The target is small archaeal modifier protein 2.

Target sequence: MAVVEATLVKGKEETRKSVCLPDGATYYDLLDALQVNSETVMVLRDGQPVPEDDRIGPGSIRILQVVSSG

Starting antibody, heavy (H:) and light (L:) variable domains: VH: EVQLVESGGGLVKPGGSLKLSCAASGFNFSDYWMSWVRQTPEKRLEWVAMIYDEGDEKYYPDSVKGRFTISRDNAKNTLYLQMSSLRSEDTAMYYCARSGGDTPLAYWGQGTLVTVSS VL: DIQMTQSPASQSASLGESVTITCLASQTVLYMLAWYQQKPGKSPQLLIYAANRLADGVPSRFSGSGSGTKFSFKISSLQAEDFVSYYCQQGLILPFTFGGGTKLEIK

Predicted complex (target, then binder):
């Protein structure tokens, strides 16, 4: 088990969440725990996009809401 | 046999400070996360702190953040809770509990009473 | 913070009956839900973890079910020692939070 800290970013709002996940959890598991639709966000580790099926690595996690135009 | 024994509780005035201890035995203390959980006079249970096995990460709810500090000494198999700026609503029985693995809070001590009153 | 709404707050029942206690979470906690028993003057004792798994040494008359936001805890064939208090707790999102408790009283 590990505590995974992530910042949810929706427009100008930032919300910090701490989630207890099993060792080897993926960014999908994090998004599932946060009830975030993976198709509506981009996951950044230290400012760089990561594949959501990657295992969670060290670094700061930001989850950015994708803004729909139209 | 897993044993957790809390000590250091007592009567303290608002604004005061108190340090709780929890002596652990019967398991490899340095392999486990540890928590403090309190029970109010109204019988509500509130988690108040958690510390990683190496002491490198610590977590608190907003109600105690900045006032309470969890710490551990793995050489002495002892968990601590330093409490400051105490308020009447901090009056509770304080339990230490072993955290982590797939069995959350499976082992609890018997508690130490903290009373905050003028 | 995840609010855990536990119901009922108190329940009367007779020996040999069955009772069910419910916890509702304000958002999903997946399967990360535990149930504790607390006898008067004692610390809580883990009964159920991961929503439905019995802790070691817990009698099979205790069971848990549910996932996501709605969880149930059942005691079948109530024994005299079961008329004590019970709490649920979510362990997914910090801060960890407990239900308000259910006091089970003999009728």
């Amino acid at each position: 088990m590990a505590v995974v800290e992530a910042t949810l970013v929706k427009g100008k709002e930032e919300t910090r969440k701490s989630v207890c996940l099993p060792d080897g959890a993926t960014y999908y598991d994090l998004l599932d725990a946060l009830q975030v639709n993976s198709e509506t966000v981009m996951v950044l580790r230290d400012g760089q996009p990561v594949p959501e099926d990657d295992r969670i690595g060290p670094g700061s996690i930001r989850i950015l809401q994708v803004v729909s135009s139209g | 046999e897993v044993q957790l024994v809390e000590s250091g509780g007592g009567l303290v005035k608002p604004g005061g400070s108190l340090k709780l201890s929890c002596a652990a035995s019967g398991f490899n203390f340095s392999d486990y996360w540890m928590s403090w959980v309190r029970q109010t006079p109204e019988k509500r249970l509130e988690w108040v702190a958690m510390i990683y096995d190496e002491g490198d990460e610590k977590y608190y709810p907003d109600s105690v953040k900045g006032r309470f500090t969890i710490s551990r000494d793995n050489a002495k198999n002892t968990l601590y809770l330093q409490m400051s700026s105490l308020r009447s609503e901090d009056t509770a029985m304080y339990y230490c509990a072993r955290s982590g693995g797939d069995t959350p809070l499976a082992y609890w001590g018997q508690g130490t009473l903290v009373t905050v009153s003028s | 913070d995840i609010q855990m709404t536990q119901s009922p707050a108190s329940q009367s029942a007779s020996l040999g009956e069955s009772v069910t206690i419910t916890c509702l979470a304000s958002q999903t906690v997946l399967y990360m839900l535990a149930w504790y028993q607390q006898k008067p003057g004692k610390s809580p004792q883990l009964l159920i973890y991961a929503a439905n798994r019995l802790a070691d040494g817990v009698p099979s008359r205790f069971s848990g079910s549910g996932s996501g936001t709605k969880f149930s805890f059942k005691i079948s064939s109530l024994q005299a020692e079961d008329f004590v208090s019970y709490y649920c707790q979510q362990g997914l999102i910090l801060p960890f939070t407990f239900g308000g408790g259910t006091k089970l009283e003999i009728k």

Structures and binding outcomes alike are computed, the outcomes by a model that scores predicted interfaces, and nothing here is measured. Residues are numbered sequentially along each chain, and residues without a prefix belong to the target.

The H:Y59H/H:G101V/L:L92R variant of the starting binder is predicted to engage the target far less strongly than the parent does. In the parent, L:Leu92 in CDR-L3 packs against Val19 and Ala33, and its backbone hydrogen-bonds with that of Cys20. H:Tyr59 in CDR-H2 rests on Val3, while H:Gly101 only grazes Met1. The mutant yields no trustworthy pose, so its own contacts cannot be read. A likely contributor is arginine's charge, which suits a greasy patch poorly, but the three replacements are not separated. The parent stays.

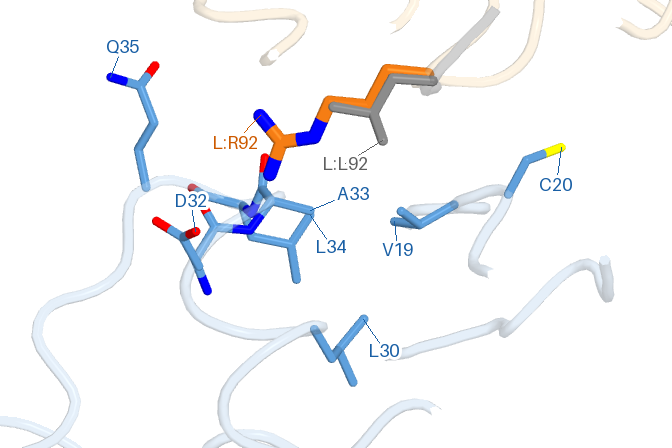
L:L92R laid onto the earlier design's pose, near Val19, Cys20 and Ala33, with the old side chain gray, the new one orange and target residues blue. Each close-up shows one of several predicted models, with close polar atoms joined by dashes; the text follows the consensus of the predictions, so the two can differ.

Following H:S99G/L:T28Y, the binder is predicted to bind the target more tightly. H:Ser99 in CDR-H3 has no steady contact with the target before or after its replacement. In CDR-L1, L:Thr28 touches only Gln35, whereas L:Tyr28 packs against Asp32, Ala33 and Gln35 and hydrogen-bonds to Asp32. L:Leu30 loses its contact with Ala33. The larger aromatic side chain probably helps by covering more of the target, though the glycine may contribute too. This mutant becomes the parent.

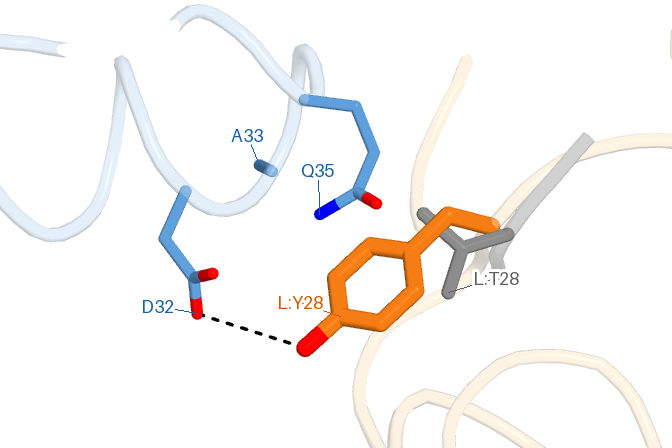
L:T28Y beside Asp32, Ala33 and Gln35.

Mutant H:F29S/H:S30D; target binding is predicted to be enhanced. Both residues lie in CDR-H1, and neither the old pair nor the new one holds a steady contact with the target. The changes appear elsewhere: H:Tyr59 now also packs against Glu5, and L:Leu94 gains Cys20 but gives up Val3. These shifts are mixed and do not really explain the gain, which belongs to the two replacements jointly. The double mutant is carried forward.

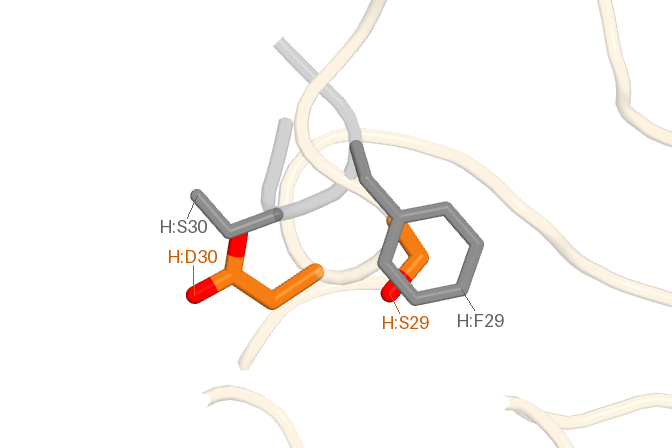
H:F29S and H:S30D, with no target residue close enough to be drawn.

The L:Y31W/L:F96K variant is predicted to engage the target far less strongly than the parent. L:Phe96 in CDR-L3 packs against Cys20, and L:Lys96 merely brushes it. L:Tyr31 in CDR-L1 only skims Pro22, and L:Trp31 has no steady contact. H:Trp33 also loses Met1 and Cys20, and H:Tyr59 loses Glu5, while H:Asp102 gains Pro22 and L:Leu30 gains Ala33. Exchanging an aromatic ring for a charged chain beside Cys20 plausibly hurts, but the tryptophan's share is unknown. The parent is kept.

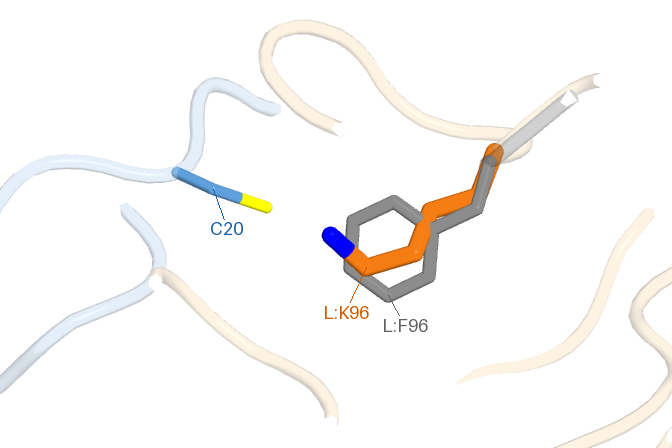
L:F96K beside Cys20.

Following L:G91S/L:I93L/L:L94Y, the binder is predicted to bind the target far less tightly. All three positions are in CDR-L3. In the parent, L:Leu94 packs against Ser18 and Cys20 and pairs with Ser18 backbone to backbone; L:Gly91 lies at the edge of Cys20, and L:Ile93 lightly meets Ser18, Val19, Ala33 and Leu34. The mutant's pose is too uncertain to interpret. Added bulk at 91 and 94 may be hard to accommodate, but the replacements cannot be judged singly. The parent remains.

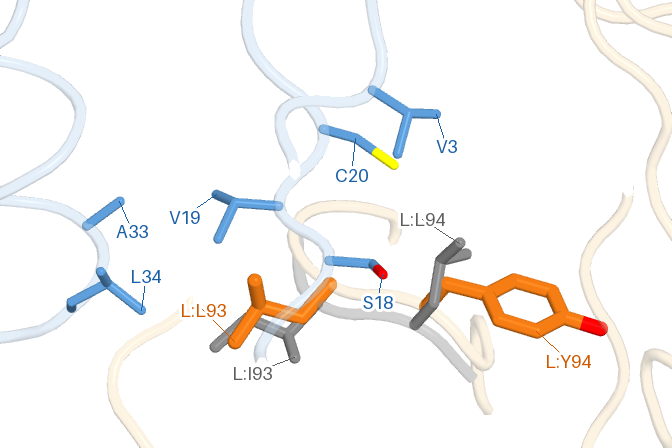
L:L94Y and L:I93L laid onto the earlier design's pose, near Ser18, Val19, Cys20 and Leu34.

Mutant H:Y59R; target binding is predicted to be diminished. This is a single replacement, so the effect is its own. H:Tyr59 packs against Val3 and Glu5; H:Arg59 forms a salt bridge with Glu5 but no longer packs against Val3. The opposite charges do meet, yet the new attraction apparently fails to repay the lost aromatic packing. The parent is retained.

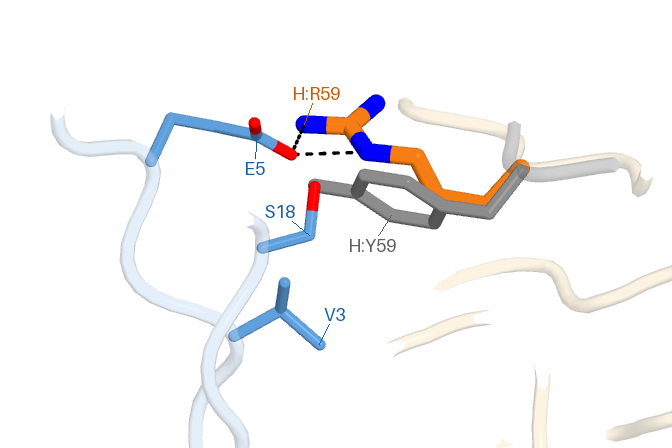
H:Y59R near Val3, Glu5 and Ser18.

The H:Y59W/L:L94T variant is predicted to engage the target far less strongly than the parent. H:Tyr59 again starts on Val3 and Glu5, and L:Leu94 on Ser18 and Cys20, with its backbone bonded to that of Ser18. No reliable pose emerges for the mutant. Threonine is smaller and more polar than leucine, which may weaken the packing, while tryptophan keeps an aromatic ring but adds size. Which replacement costs more is unresolved, and the parent stands.

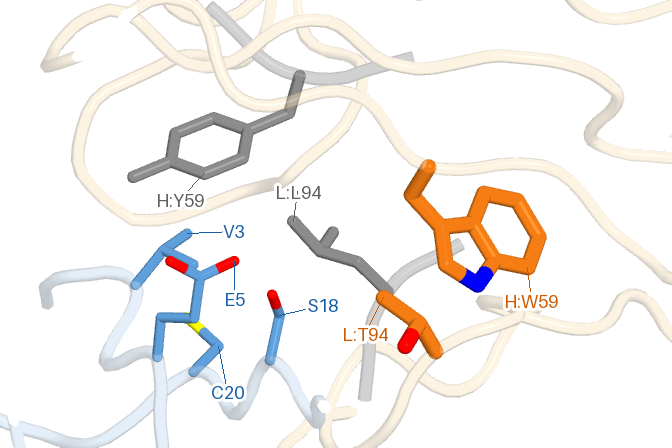
L:L94T and H:Y59W, with Val3, Glu5, Ser18 and Cys20.

Following L:M32V/L:L92V, the binder is predicted to bind the target far less tightly. L:Met32 in CDR-L1 packs against Met1 and Pro22, and L:Leu92 against Val19 and Ala33. Valine is hydrophobic too, but shorter than either residue, so it may leave both contacts underfilled. The mutant's interface is not modelled confidently enough to check this or to divide the loss. The parent is unchanged.

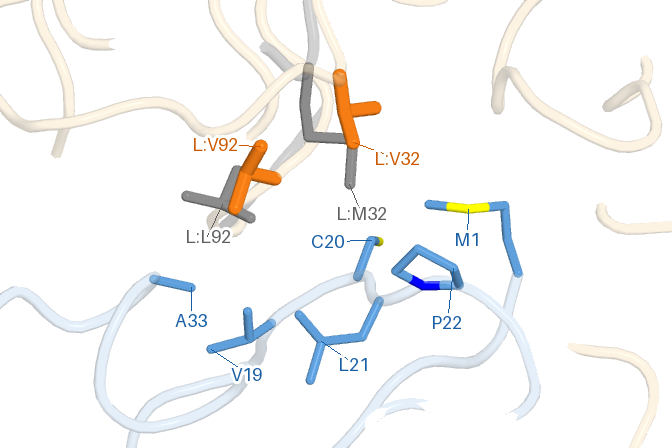
L:L92V and L:M32V, near Met1, Val19, Pro22 and Ala33.

Mutant H:D102M/L:G91M; target binding is predicted to be strongly diminished. The parent's H:Asp102 in CDR-H3 just reaches Met1, and L:Gly91 just reaches Cys20, so neither contact is substantial. With no dependable pose, the contacts cannot explain so large a loss. One possibility is that a long side chain at 91 crowds a place where glycine has none. The parent is kept.

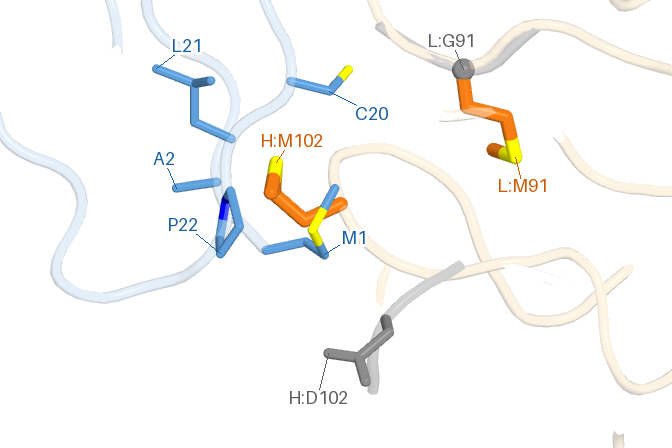
H:D102M and L:G91M laid onto the earlier design's pose, near Met1, Cys20 and Pro22.

The L:Y28I/L:L92S/L:I93F variant is predicted to engage the target far less strongly than the parent. L:Tyr28 packs against Gln35, L:Leu92 against Val19 and Ala33, and L:Ile93 has light contacts with Ser18, Val19, Ala33 and Leu34. The mutant's placement on the target is unclear. Serine is small and polar, a probable mismatch for the hydrophobic neighbors of L:Leu92, though the other two replacements may share the blame. The parent stays.

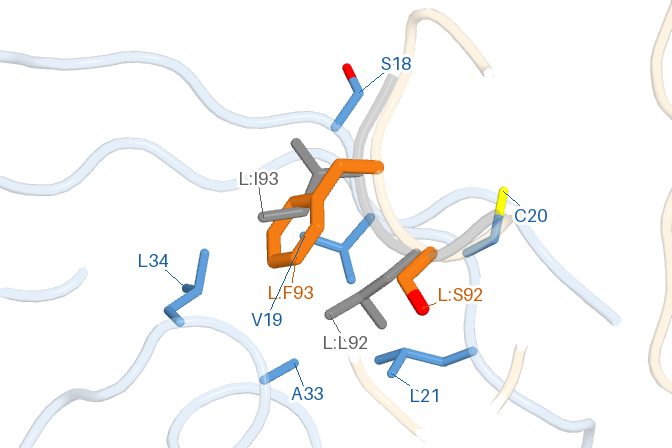
L:L92S and L:I93F, near Val19, Cys20, Ala33 and Leu34.

Following H:N28T, the binder is predicted to bind the target more tightly. The replacement is alone, so the gain is its own, yet neither H:Asn28 nor H:Thr28 in CDR-H1 has a steady contact with the target. Instead, H:Met50 now packs against Met1, L:Ile93 against Val19 and L:Leu94 against Val3, while H:Trp33 gives up Cys20. The benefit therefore seems indirect, and the contacts do not show how it arises. This mutant is the new parent.

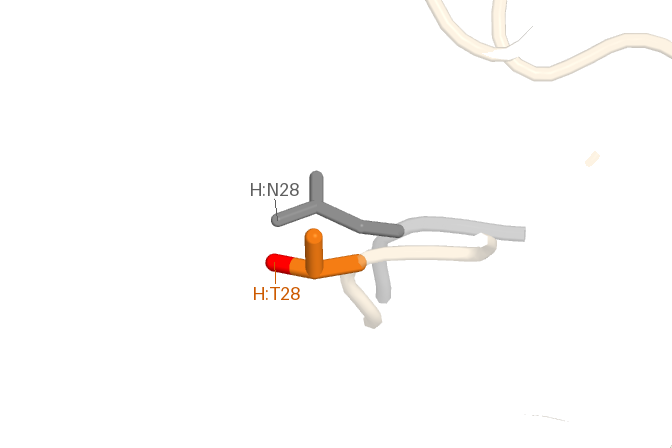
H:N28T, with the old binder laid onto the new pose and no target residue close enough to be drawn.

Mutant L:Y28T/L:N52D/L:G91L; target binding is predicted to be strongly diminished. L:Tyr28 packs against Gln35, L:Gly91 touches Cys20 only lightly, and L:Asn52 in CDR-L2 has no steady contact. The mutant cannot be placed with confidence. Threonine lacks tyrosine's ring and leucine adds bulk at 91; either could matter, and the trial does not say which. The parent remains.

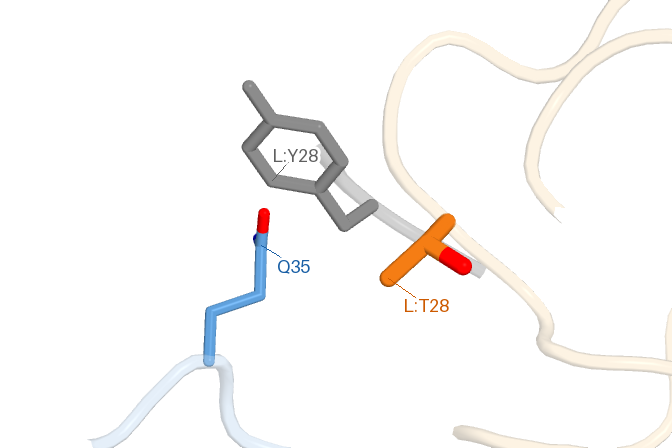
L:Y28T beside Gln35.

The H:M50A/L:L92I variant is predicted to engage the target far less strongly than the parent. H:Met50 in CDR-H2 packs against Met1, and alanine is probably too short to replace that contact. L:Leu92 packs against Val19 and Ala33; isoleucine is equally greasy but differently shaped. The mutant has no trustworthy pose, so the loss cannot be apportioned. The parent is retained.

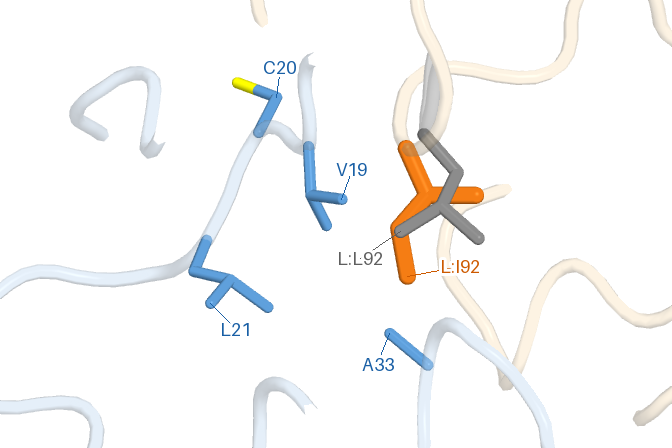
L:L92I, near Val19, Cys20, Leu21 and Ala33.

Following H:G100E/L:L30G/L:I93F, the binder is predicted to bind the target more tightly. L:Ile93 packs against Val19, and L:Phe93 against both Val19 and Leu34. L:Leu30 has only a marginal contact with Asp32, which glycine gives up, and position 100 in CDR-H3 has no steady contact either way. H:Asp102 gains Pro22. Phenylalanine's larger hydrophobic surface is a reasonable explanation, but credit belongs to the set. This mutant becomes the parent.

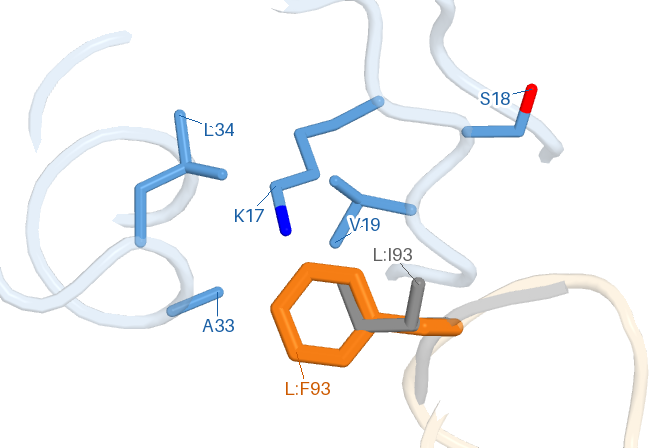
L:I93F, near Val19, Ala33 and Leu34.

Mutant L:Y28T/L:F93I; target binding is predicted to be diminished. L:Tyr28 packs against Ala33 and Gln35, and L:Thr28 keeps only Gln35. L:Phe93 packs against Val19 and Leu34, where L:Ile93 has just light contacts. Both replacements remove an aromatic ring and some packing, which fits the loss without dividing it. The parent stands.

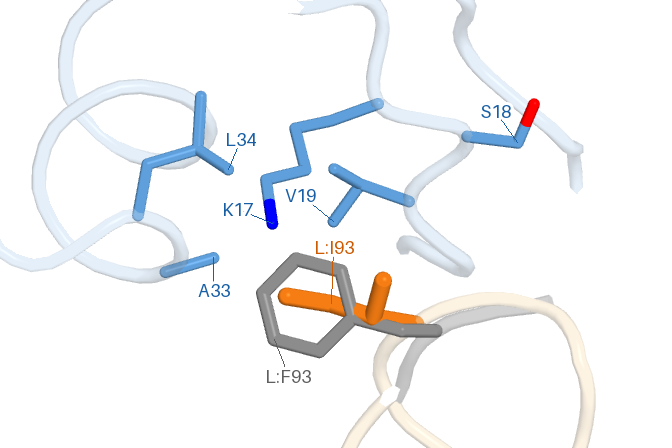
L:F93I, near Val19, Ala33 and Leu34.

The overall best is therefore the H:G100E/L:L30G/L:I93F mutant with the earlier gains it inherits, predicted to bind far more strongly than the starting antibody.

Final sequence: VH: EVQLVESGGGLVKPGGSLKLSCAASGFTSDDYWMSWVRQTPEKRLEWVAMIYDEGDEKYYPDSVKGRFTISRDNAKNTLYLQMSSLRSEDTAMYYCARGEGDTPLAYWGQGTLVTVSS VL: DIQMTQSPASQSASLGESVTITCLASQYVGYMLAWYQQKPGKSPQLLIYAANRLADGVPSRFSGSGSGTKFSFKISSLQAEDFVSYYCQQGLFLPFTFGGGTKLEIK

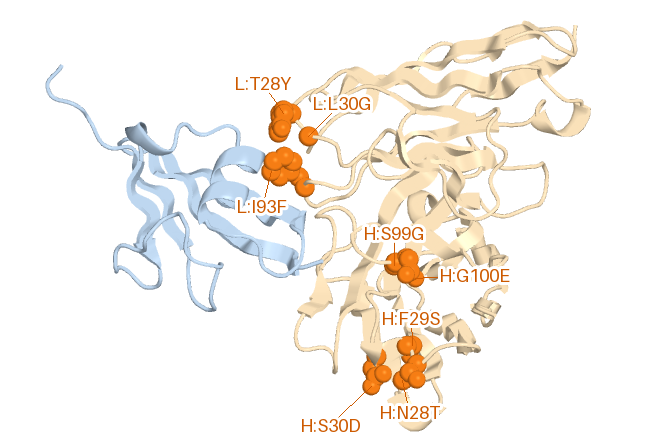
The whole final complex, target pale blue and binder pale orange, with side chains that differ from the start as orange spheres.

The predictions favor a binder that meets this target with mostly hydrophobic and aromatic side chains. L:92 carries the center, against Val19 and Ala33: leucine is favored, and arginine, valine, serine and isoleucine all appear in losing mutants, though never alone. L:94 also favors leucine, near Val3, Ser18 and Cys20, over tyrosine or threonine. Aromatic residues look best at L:28, L:93 and L:96, with the evidence always shared with other replacements. On the heavy chain, H:Tyr59 suits Val3, and arginine there is worse even by itself; H:Trp33 and H:Met50 cover Met1. L:Gly91 is best left alone, since serine, methionine and leucine all accompany large predicted losses. Polar contacts, such as L:Gln27 with Lys17, supplement this packing. Finally, residues away from the target still matter: H:N28T helps alone, for reasons its contacts leave open.